The target was a GNAT family N-acetyltransferase from Bacillales.

Target sequence: MKNDETYILAIFDKNNQHIGMIDLVTIRRGIFQWGECGYFIHNQFWRNGYAYEALRKTLYIADKELEFHRLESHVNLDNDPSIKLLQKSGFEYECTRKNFIYEFEQWTDNHIYYINFDDNNNQQN

Starting nanobody, numbered sequentially along the chain: QVQLVESGGGLVQAGGSLRLSCAASGSIGSINYKGWYRQAPGKERELVAAISSRGRTDYADSVKGRFTISRDNAKNTVYLQMNSLKPEDTAVYYCNFWRLSPEGQIYLGQDYWGKGTPVTVSS

Structure prediction before any mutation:
């Protein structure tokens, strides 16, 4: 039973080896139904399509199980692998926020990618 | 071991109907995703219809109002009723099942796929 503050989704391959995780954080309910999606995939698993499959399944969970309206992902400007993954998964570029996140001993610029789920896909029976 | 067997494909004239079935041999549990995909020659495989473990349905825009997905959990079977068929619906149709884990686990490469059933819609 999660308290709807953070979701951490462990990722396993077909041999049940732990290969990374996806988290859903910064959750805002009520009139927003927003979340932020982040992920960590161990380096040796990046080029096997695992990140894409994991993100697509996470999007299904976020949409159909958790009933989010919108997810964002915030990526450093030079993170081409993540940008390609987000675009392939249906995220759209929205804007670049300057000095947005503190990391690498400085405030960094970040691209904001988003996906809004179709409200028809989120309706209850 | 779970095996998926599609049936119900064939040749049909435009405007006609077909009903596809996909039966699972073995236990798939109560929490799963069931869907139909199709792949026309030279094109990528695309989602046609899906039904979640809670009974929520999703359809590609190109088939909304014409196709209906349904299931029979007692028989581990999913159906696709295809009405008002068009030549553009010509493809090999595949069923796909996978585990959905709300407990915070994602399983990669553990989807079940059928071998496909061809559907040809003639004008």
């Amino acid at each position: 039973m999660k308290n709807d503050e953070t979701y951490i989704l462990a990722i396993f391959d077909k041999n049940n080896q732990h290969i990374g995780m996806i988290d859903l954080v910064t959750i805002r309910r009520g009139i927003f139904q927003w979340g932020e999606c982040g992920y960590f995939i161990h380096n040796q698993f990046w080029r096997n399509g695992y990140a894409y499959e994991a993100l697509r399944k996470t999007l299904y969970i976020a949409d159909k199980e958790l009933e989010f309206h919108r997810l964002e992902s915030h990526v450093n400007l030079d993170n081409d692998p993540s940008i390609k993954l987000l675009q392939k998964s249906g995220f759209e570029y929205e804007c670049t926020r300057k000095n947005f996140i503190y990391e690498f001993e400085q405030w960094t610029d970040n691209h904001i990618y988003y996906i809004n789920f179709d409200d028809n896909n989120n309706q209850q029976n | 071991q779970v095996q998926l067997v599609e049936s119900g494909g064939g040749l049909v004239q435009a405007g006609g109907s077909l009903r596809l079935s996909c039966a699972a041999s073995g236990s798939i549990g109560s929490i799963n995703y069931k869907g139909w995909y199709r792949q026309a020659p030279g094109k990528e495989r695309e989602l046609v219809a899906a039904i979640s473990s809670r009974g929520r349905t999703d359809y590609a825009d190109s088939v909304k109002g014409r196709f209906t997905i349904s299931r029979d959990n007692a028989k581990n079977t999913v159906y696709l009723q295809m009405n008002s068929l068009k030549p553009e619906d010509t493809a090999v149709y595949y069923c796909n099942f996978w585990r959905l884990s709300p407990e915070g686990q994602i399983y990669l490469g553990q989807d079940y796929w059928g071998k496909g059933t061809p559907v040809t819609v003639s004008s």

None of these binders was made or assayed; every structure and binding effect is a prediction.

## Candidate 1

L100K/S101T/Y107N altered CDR3, where L100 touched target Y60, I61 and E65, S101 had no steady partner, and Y107 made a backbone hydrogen bond to target K57. Upon these mutations, the complex was predicted to form less readily. No reliable placement emerged; putting a charge beside target I61 may have been costly.

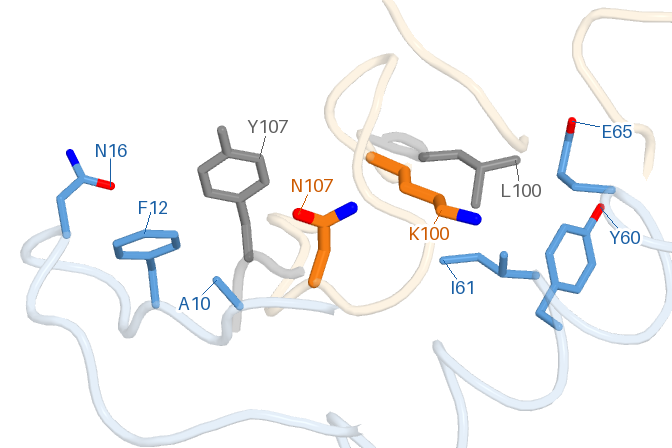
L100K and Y107N overlaid on the starting pose near target F12, Y60 and I61, with old side chains gray, new ones orange and target residues blue. Throughout, dashed lines are the polar contacts of just the one model drawn; the text follows the consensus of the predictions, so the two can differ.

## Candidate 2

G104S/Q105S/Y107D again replaced Y107, along with G104, whose backbone paired with target A10, and Q105, which rested on target F12. All told, the variant was predicted to bind more weakly. Its position was uncertain, and the shorter side chains at 105 and 107 perhaps offered too little surface.

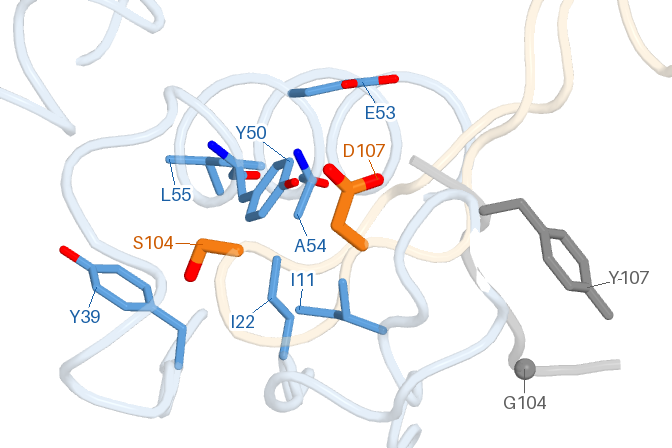
G104S and Y107D overlaid on the starting pose, with target I11, Y50 and E53.

## Candidate 3

Q105E/Y107R introduced charges at the residues contacting target F12 and K57, respectively. One would expect this variant to bind more tightly than the starting design, and it became the current lead. Both new side chains lay against target F12, and R107 hydrogen-bonded to target N16. Arginine's reach may have helped, though binder S52 and R54 also gained contacts.

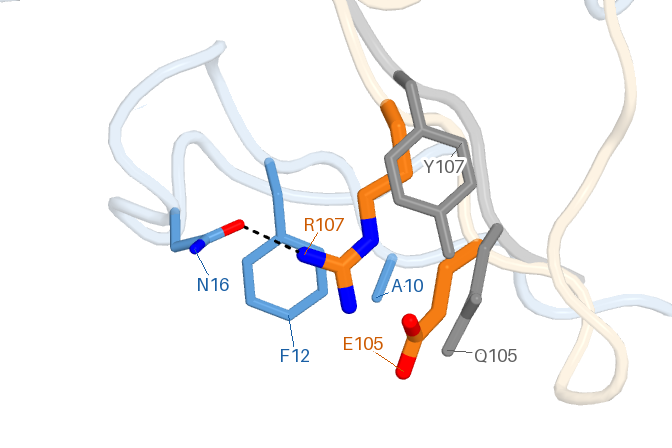
Y107R and Q105E with target A10, F12 and N16.

## Candidate 4

Y33N/R54I/L108I touched all three CDRs. Y33 lay against target Y60, and R54 bonded to target E65 and E67. L108 nestled among target I11, Y50, E53 and A54 while pairing its backbone with F12 and K14. What these mutations produced was far weaker predicted binding, with no dependable pose. Losing the ring, losing the salt bridge or adding a branch near the backbone could each have contributed.

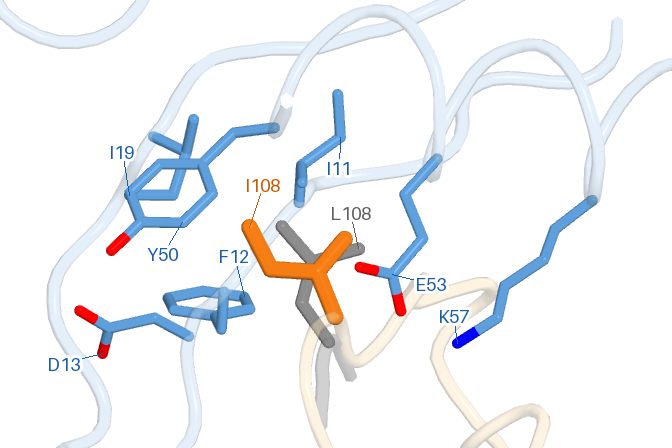
L108I with target I11, F12, Y50 and E53.

## Candidate 5

I51M/S52L/L100F changed two CDR2 residues and one in CDR3. I51 grazed target Y60, S52 met target Y60 and K64, and L100 touched target I61. The computed verdict was a loss. The binder shifted: L52 additionally reached target E65, F100 stayed on I61, and M51 had no steady partner. The added bulk may have displaced CDR2, since R54 lost its hydrogen bond to the target E65 backbone.

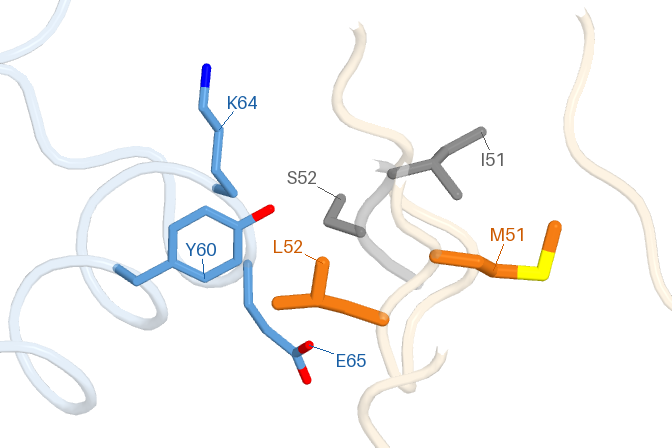
S52L and I51M with target Y60, K64 and E65.

## Candidate 6

Y33F/I106L removed the hydroxyl from the ring touching target Y60 and reshaped I106, which contacted target L9, I11 and A54. On the matter of this pair, predicted binding was essentially unaffected, so the current lead stayed. F33 additionally reached target I61 and E65, while L106 traded L9 for K57 and kept its backbone bonds. Binder S52 let go of target Y60, possibly offsetting any gain.

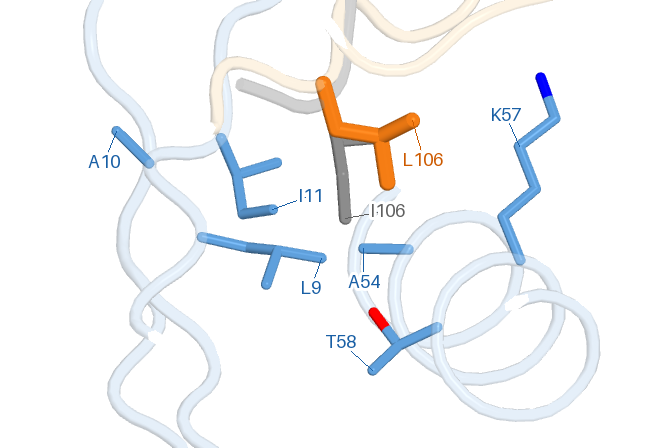
I106L with target L9, I11, A54 and K57.

## Candidate 7

Y33F/A50L/I106L repeated those mutations and enlarged binder A50, which had no steady target contact. With all three, the complex was predicted to form far more readily, making this the current lead. L50 settled against target Y60, and F33 spanned target Y60, I61, K64 and E65. Only A50L distinguished this candidate from the previous one, so it earned the credit in this background, probably by covering more of the Y60 ring.

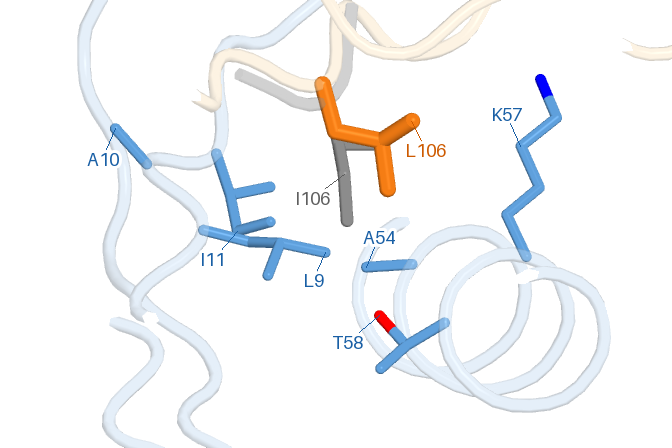
I106L with target L9, I11, A54 and K57.

## Candidate 8

F33M/L108M put flexible methionines in place of the ring spanning target Y60, I61, K64 and E65 and the leucine beside target I11 and Y50. Overall, the variant was predicted to bind more weakly. M108 preserved the leucine's contacts, but M33 retained only target Y60, suggesting that the missing ring was the greater cost.

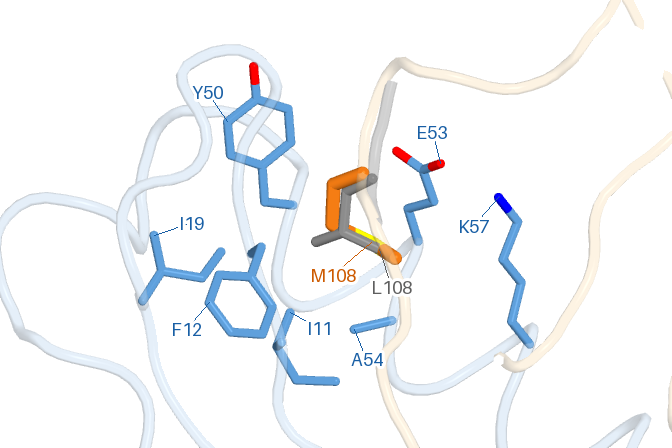
L108M with target I11, Y50, E53 and A54.

## Candidate 9

G104F/R107Y added a ring to a glycine that only paired with the target A10 backbone, and restored tyrosine where arginine met target F12 and N16. Tighter binding would be expected, and this became the current lead. F104 kept the pairing and lay across target Y7 and L9, while Y107 rested against F12 and N16. The new hydrophobic contact was a plausible cause, though neither mutation was tried alone.

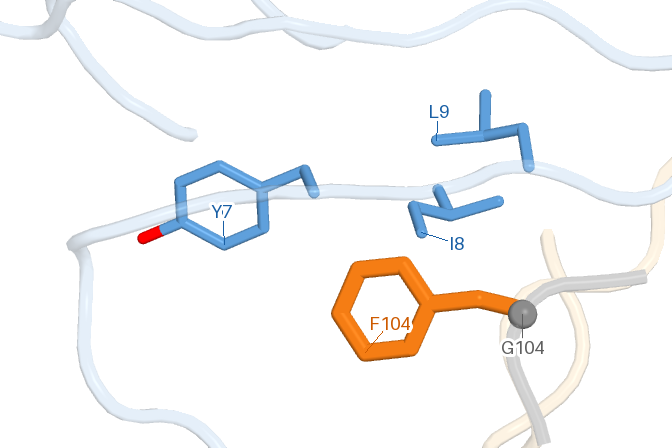
G104F with target Y7, I8 and L9.

## Candidate 10

F104G/L106I/Y107F changed the residues touching target Y7 and L9, target I11, A54 and K57, and target F12 and N16, respectively. The result was weaker predicted binding. Backbone pairing survived and I106 traded A54 for L9, but G104 covered neither Y7 nor L9, and F107 missed N16. That reduced coverage probably mattered.

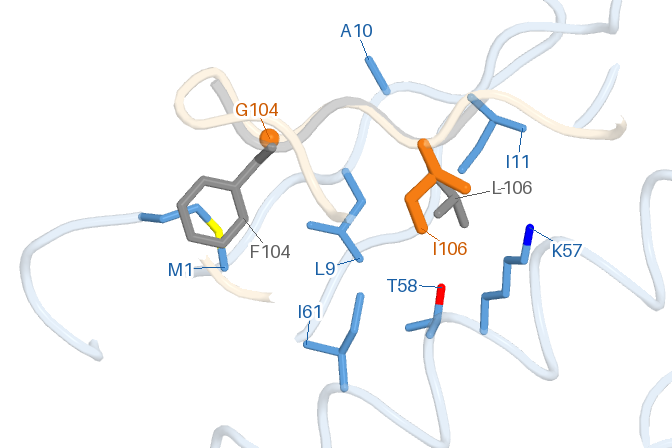
L106I and F104G with target L9, A10, I11 and K57.

## Candidate 11

F33Q/L106G replaced the ring beside target Y60 and I61 and the leucine against target I11, A54 and K57. The computed verdict was a large loss, and the binder could not be placed with confidence. Two hydrophobic anchors had probably gone at once, and glycine may also have loosened the paired backbone.

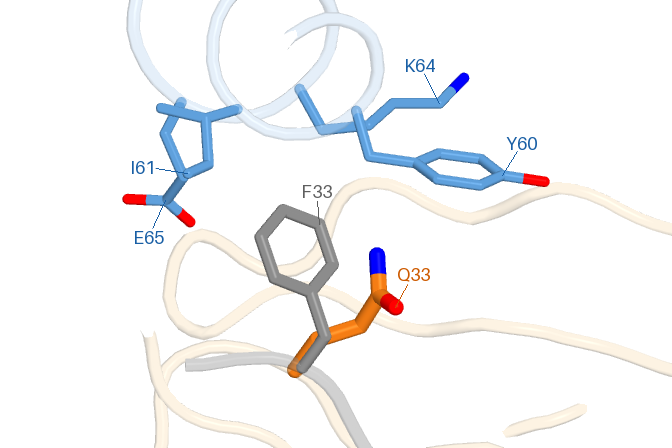
F33Q overlaid on the current lead's pose, with target Y60, I61, K64 and E65.

## Candidate 12

F104Y/D111Y added a hydroxyl to the ring on target Y7 and L9 and replaced an aspartate that formed a salt bridge with target K57 but sat near the like-charged E53. Here predicted binding suffered badly, with no trustworthy pose. Losing the bridge may have outweighed any relief from repulsion, though the hydroxyl could also have been responsible.

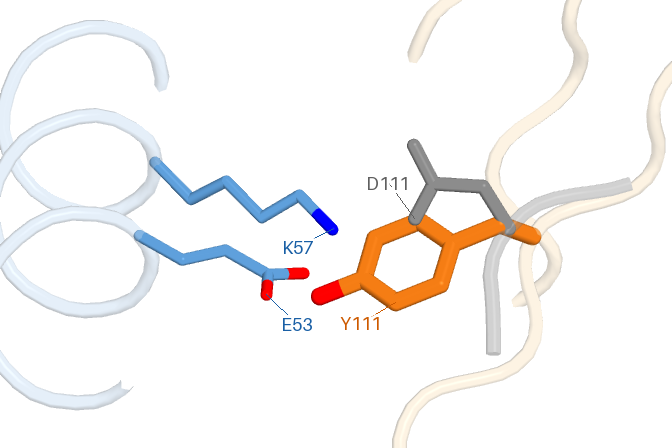
D111Y overlaid on the current lead's pose, with target E53 and K57.

## Candidate 13

R54K/F104I shortened the basic residue bonded to target E65 and E67 and swapped the ring on target Y7 and L9 for a branched chain. Upon these mutations, the complex was predicted to form far less readily. K54 held E65 but lost the E67 salt bridge, and I104 kept L9 but lost Y7. Both replacements seemed to lack the necessary reach.

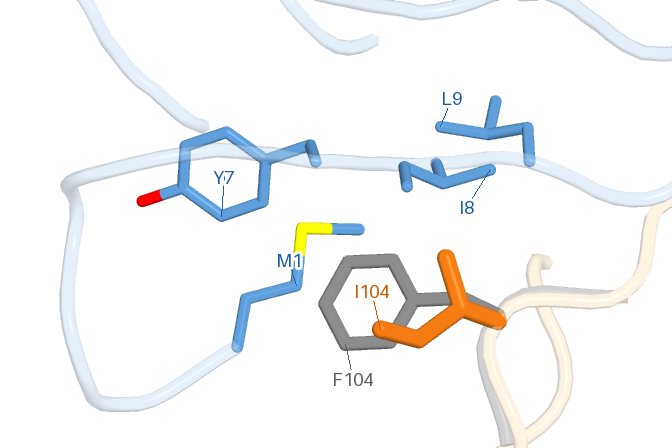
F104I with target Y7, I8 and L9.

## Candidate 14

L50W/Y107V enlarged the residue on target Y60 and shrank the one on target F12 and N16. All told, the variant was predicted to bind far more weakly. V107 only skimmed target F12, D13 and K14, apparently too short to cover that surface. W50 still touched Y60 but may have crowded binder D58, which lost its hydrogen bond to that tyrosine.

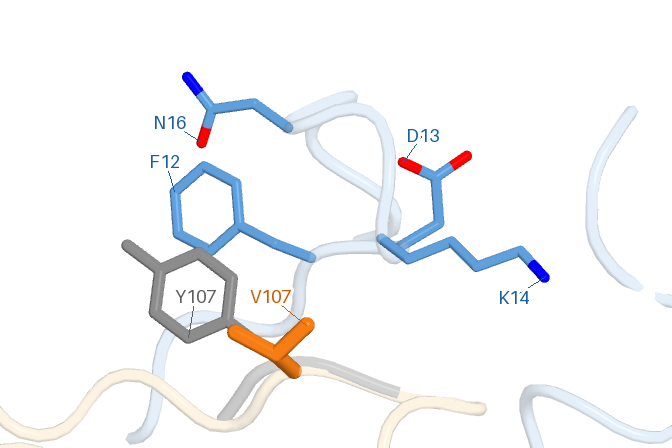
Y107V with target F12, D13, K14 and N16.

## Candidate 15

F33W/L100R enlarged the ring beside target Y60 and I61 and put a charge where leucine touched target L9 and I61. One would expect far weaker binding than with the current lead. No convincing pose emerged. Tryptophan may have been too bulky, and arginine, like lysine earlier, may have suited this hydrophobic spot poorly.

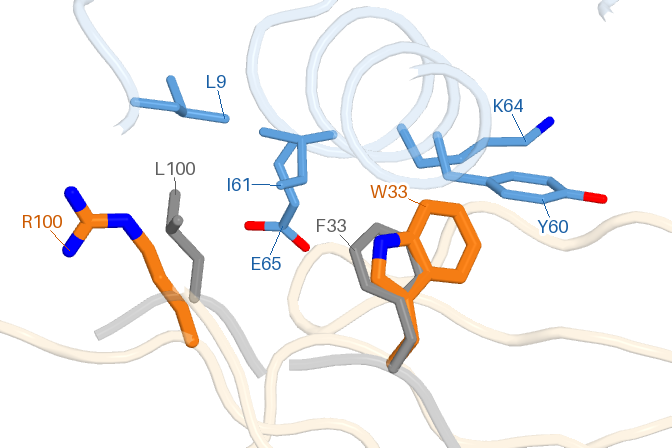
F33W and L100R overlaid on the current lead's pose, with target L9, Y60 and I61.

## What the predictions favored

Candidate 9 was the best design, with a confidently modelled interface and far stronger predicted binding than the start. It carried Y33F/A50L/G104F/Q105E/I106L, with position 107 back to tyrosine.

Final sequence: QVQLVESGGGLVQAGGSLRLSCAASGSIGSINFKGWYRQAPGKERELVALISSRGRTDYADSVKGRFTISRDNAKNTVYLQMNSLKPEDTAVYYCNFWRLSPEFELYLGQDYWGKGTPVTVSS

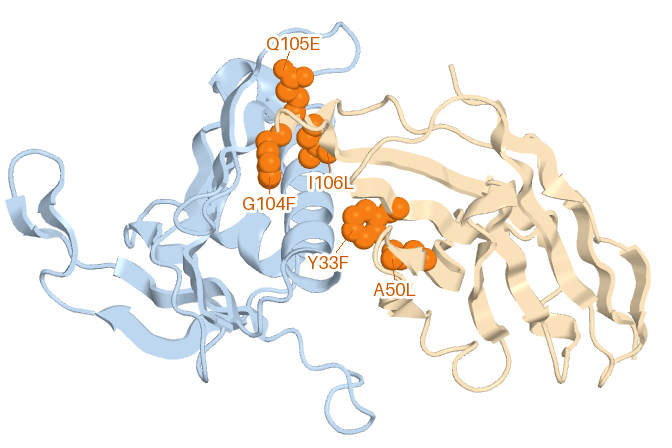
The final complex, with the target pale blue, the binder pale orange and side chains differing from the start as orange spheres.

The predictions favored a CDR3 whose backbone paired with target A10, F12 and K14 through binder positions 104, 106 and 108. Their side chains supplied hydrophobic cover: phenylalanine at 104 for target Y7 and L9, and leucines at 106 and 108 for target I11 and A54. Tyrosine or arginine at 107 reached both target F12 and N16.

Around target Y60 and I61, the preferred residues were F33, L50, W98 and L100, with A50L the only individually supported gain. Binder R54 and D111 supplied salt bridges to target E67 and K57.

Predicted losses accompanied charge at 100, polar or methionine replacements at 33, tryptophan at 33 or 50, short side chains at 107, glycine at 106, and removal of either salt bridge. These mutations always came with others, so each remained a caution rather than a proven cause.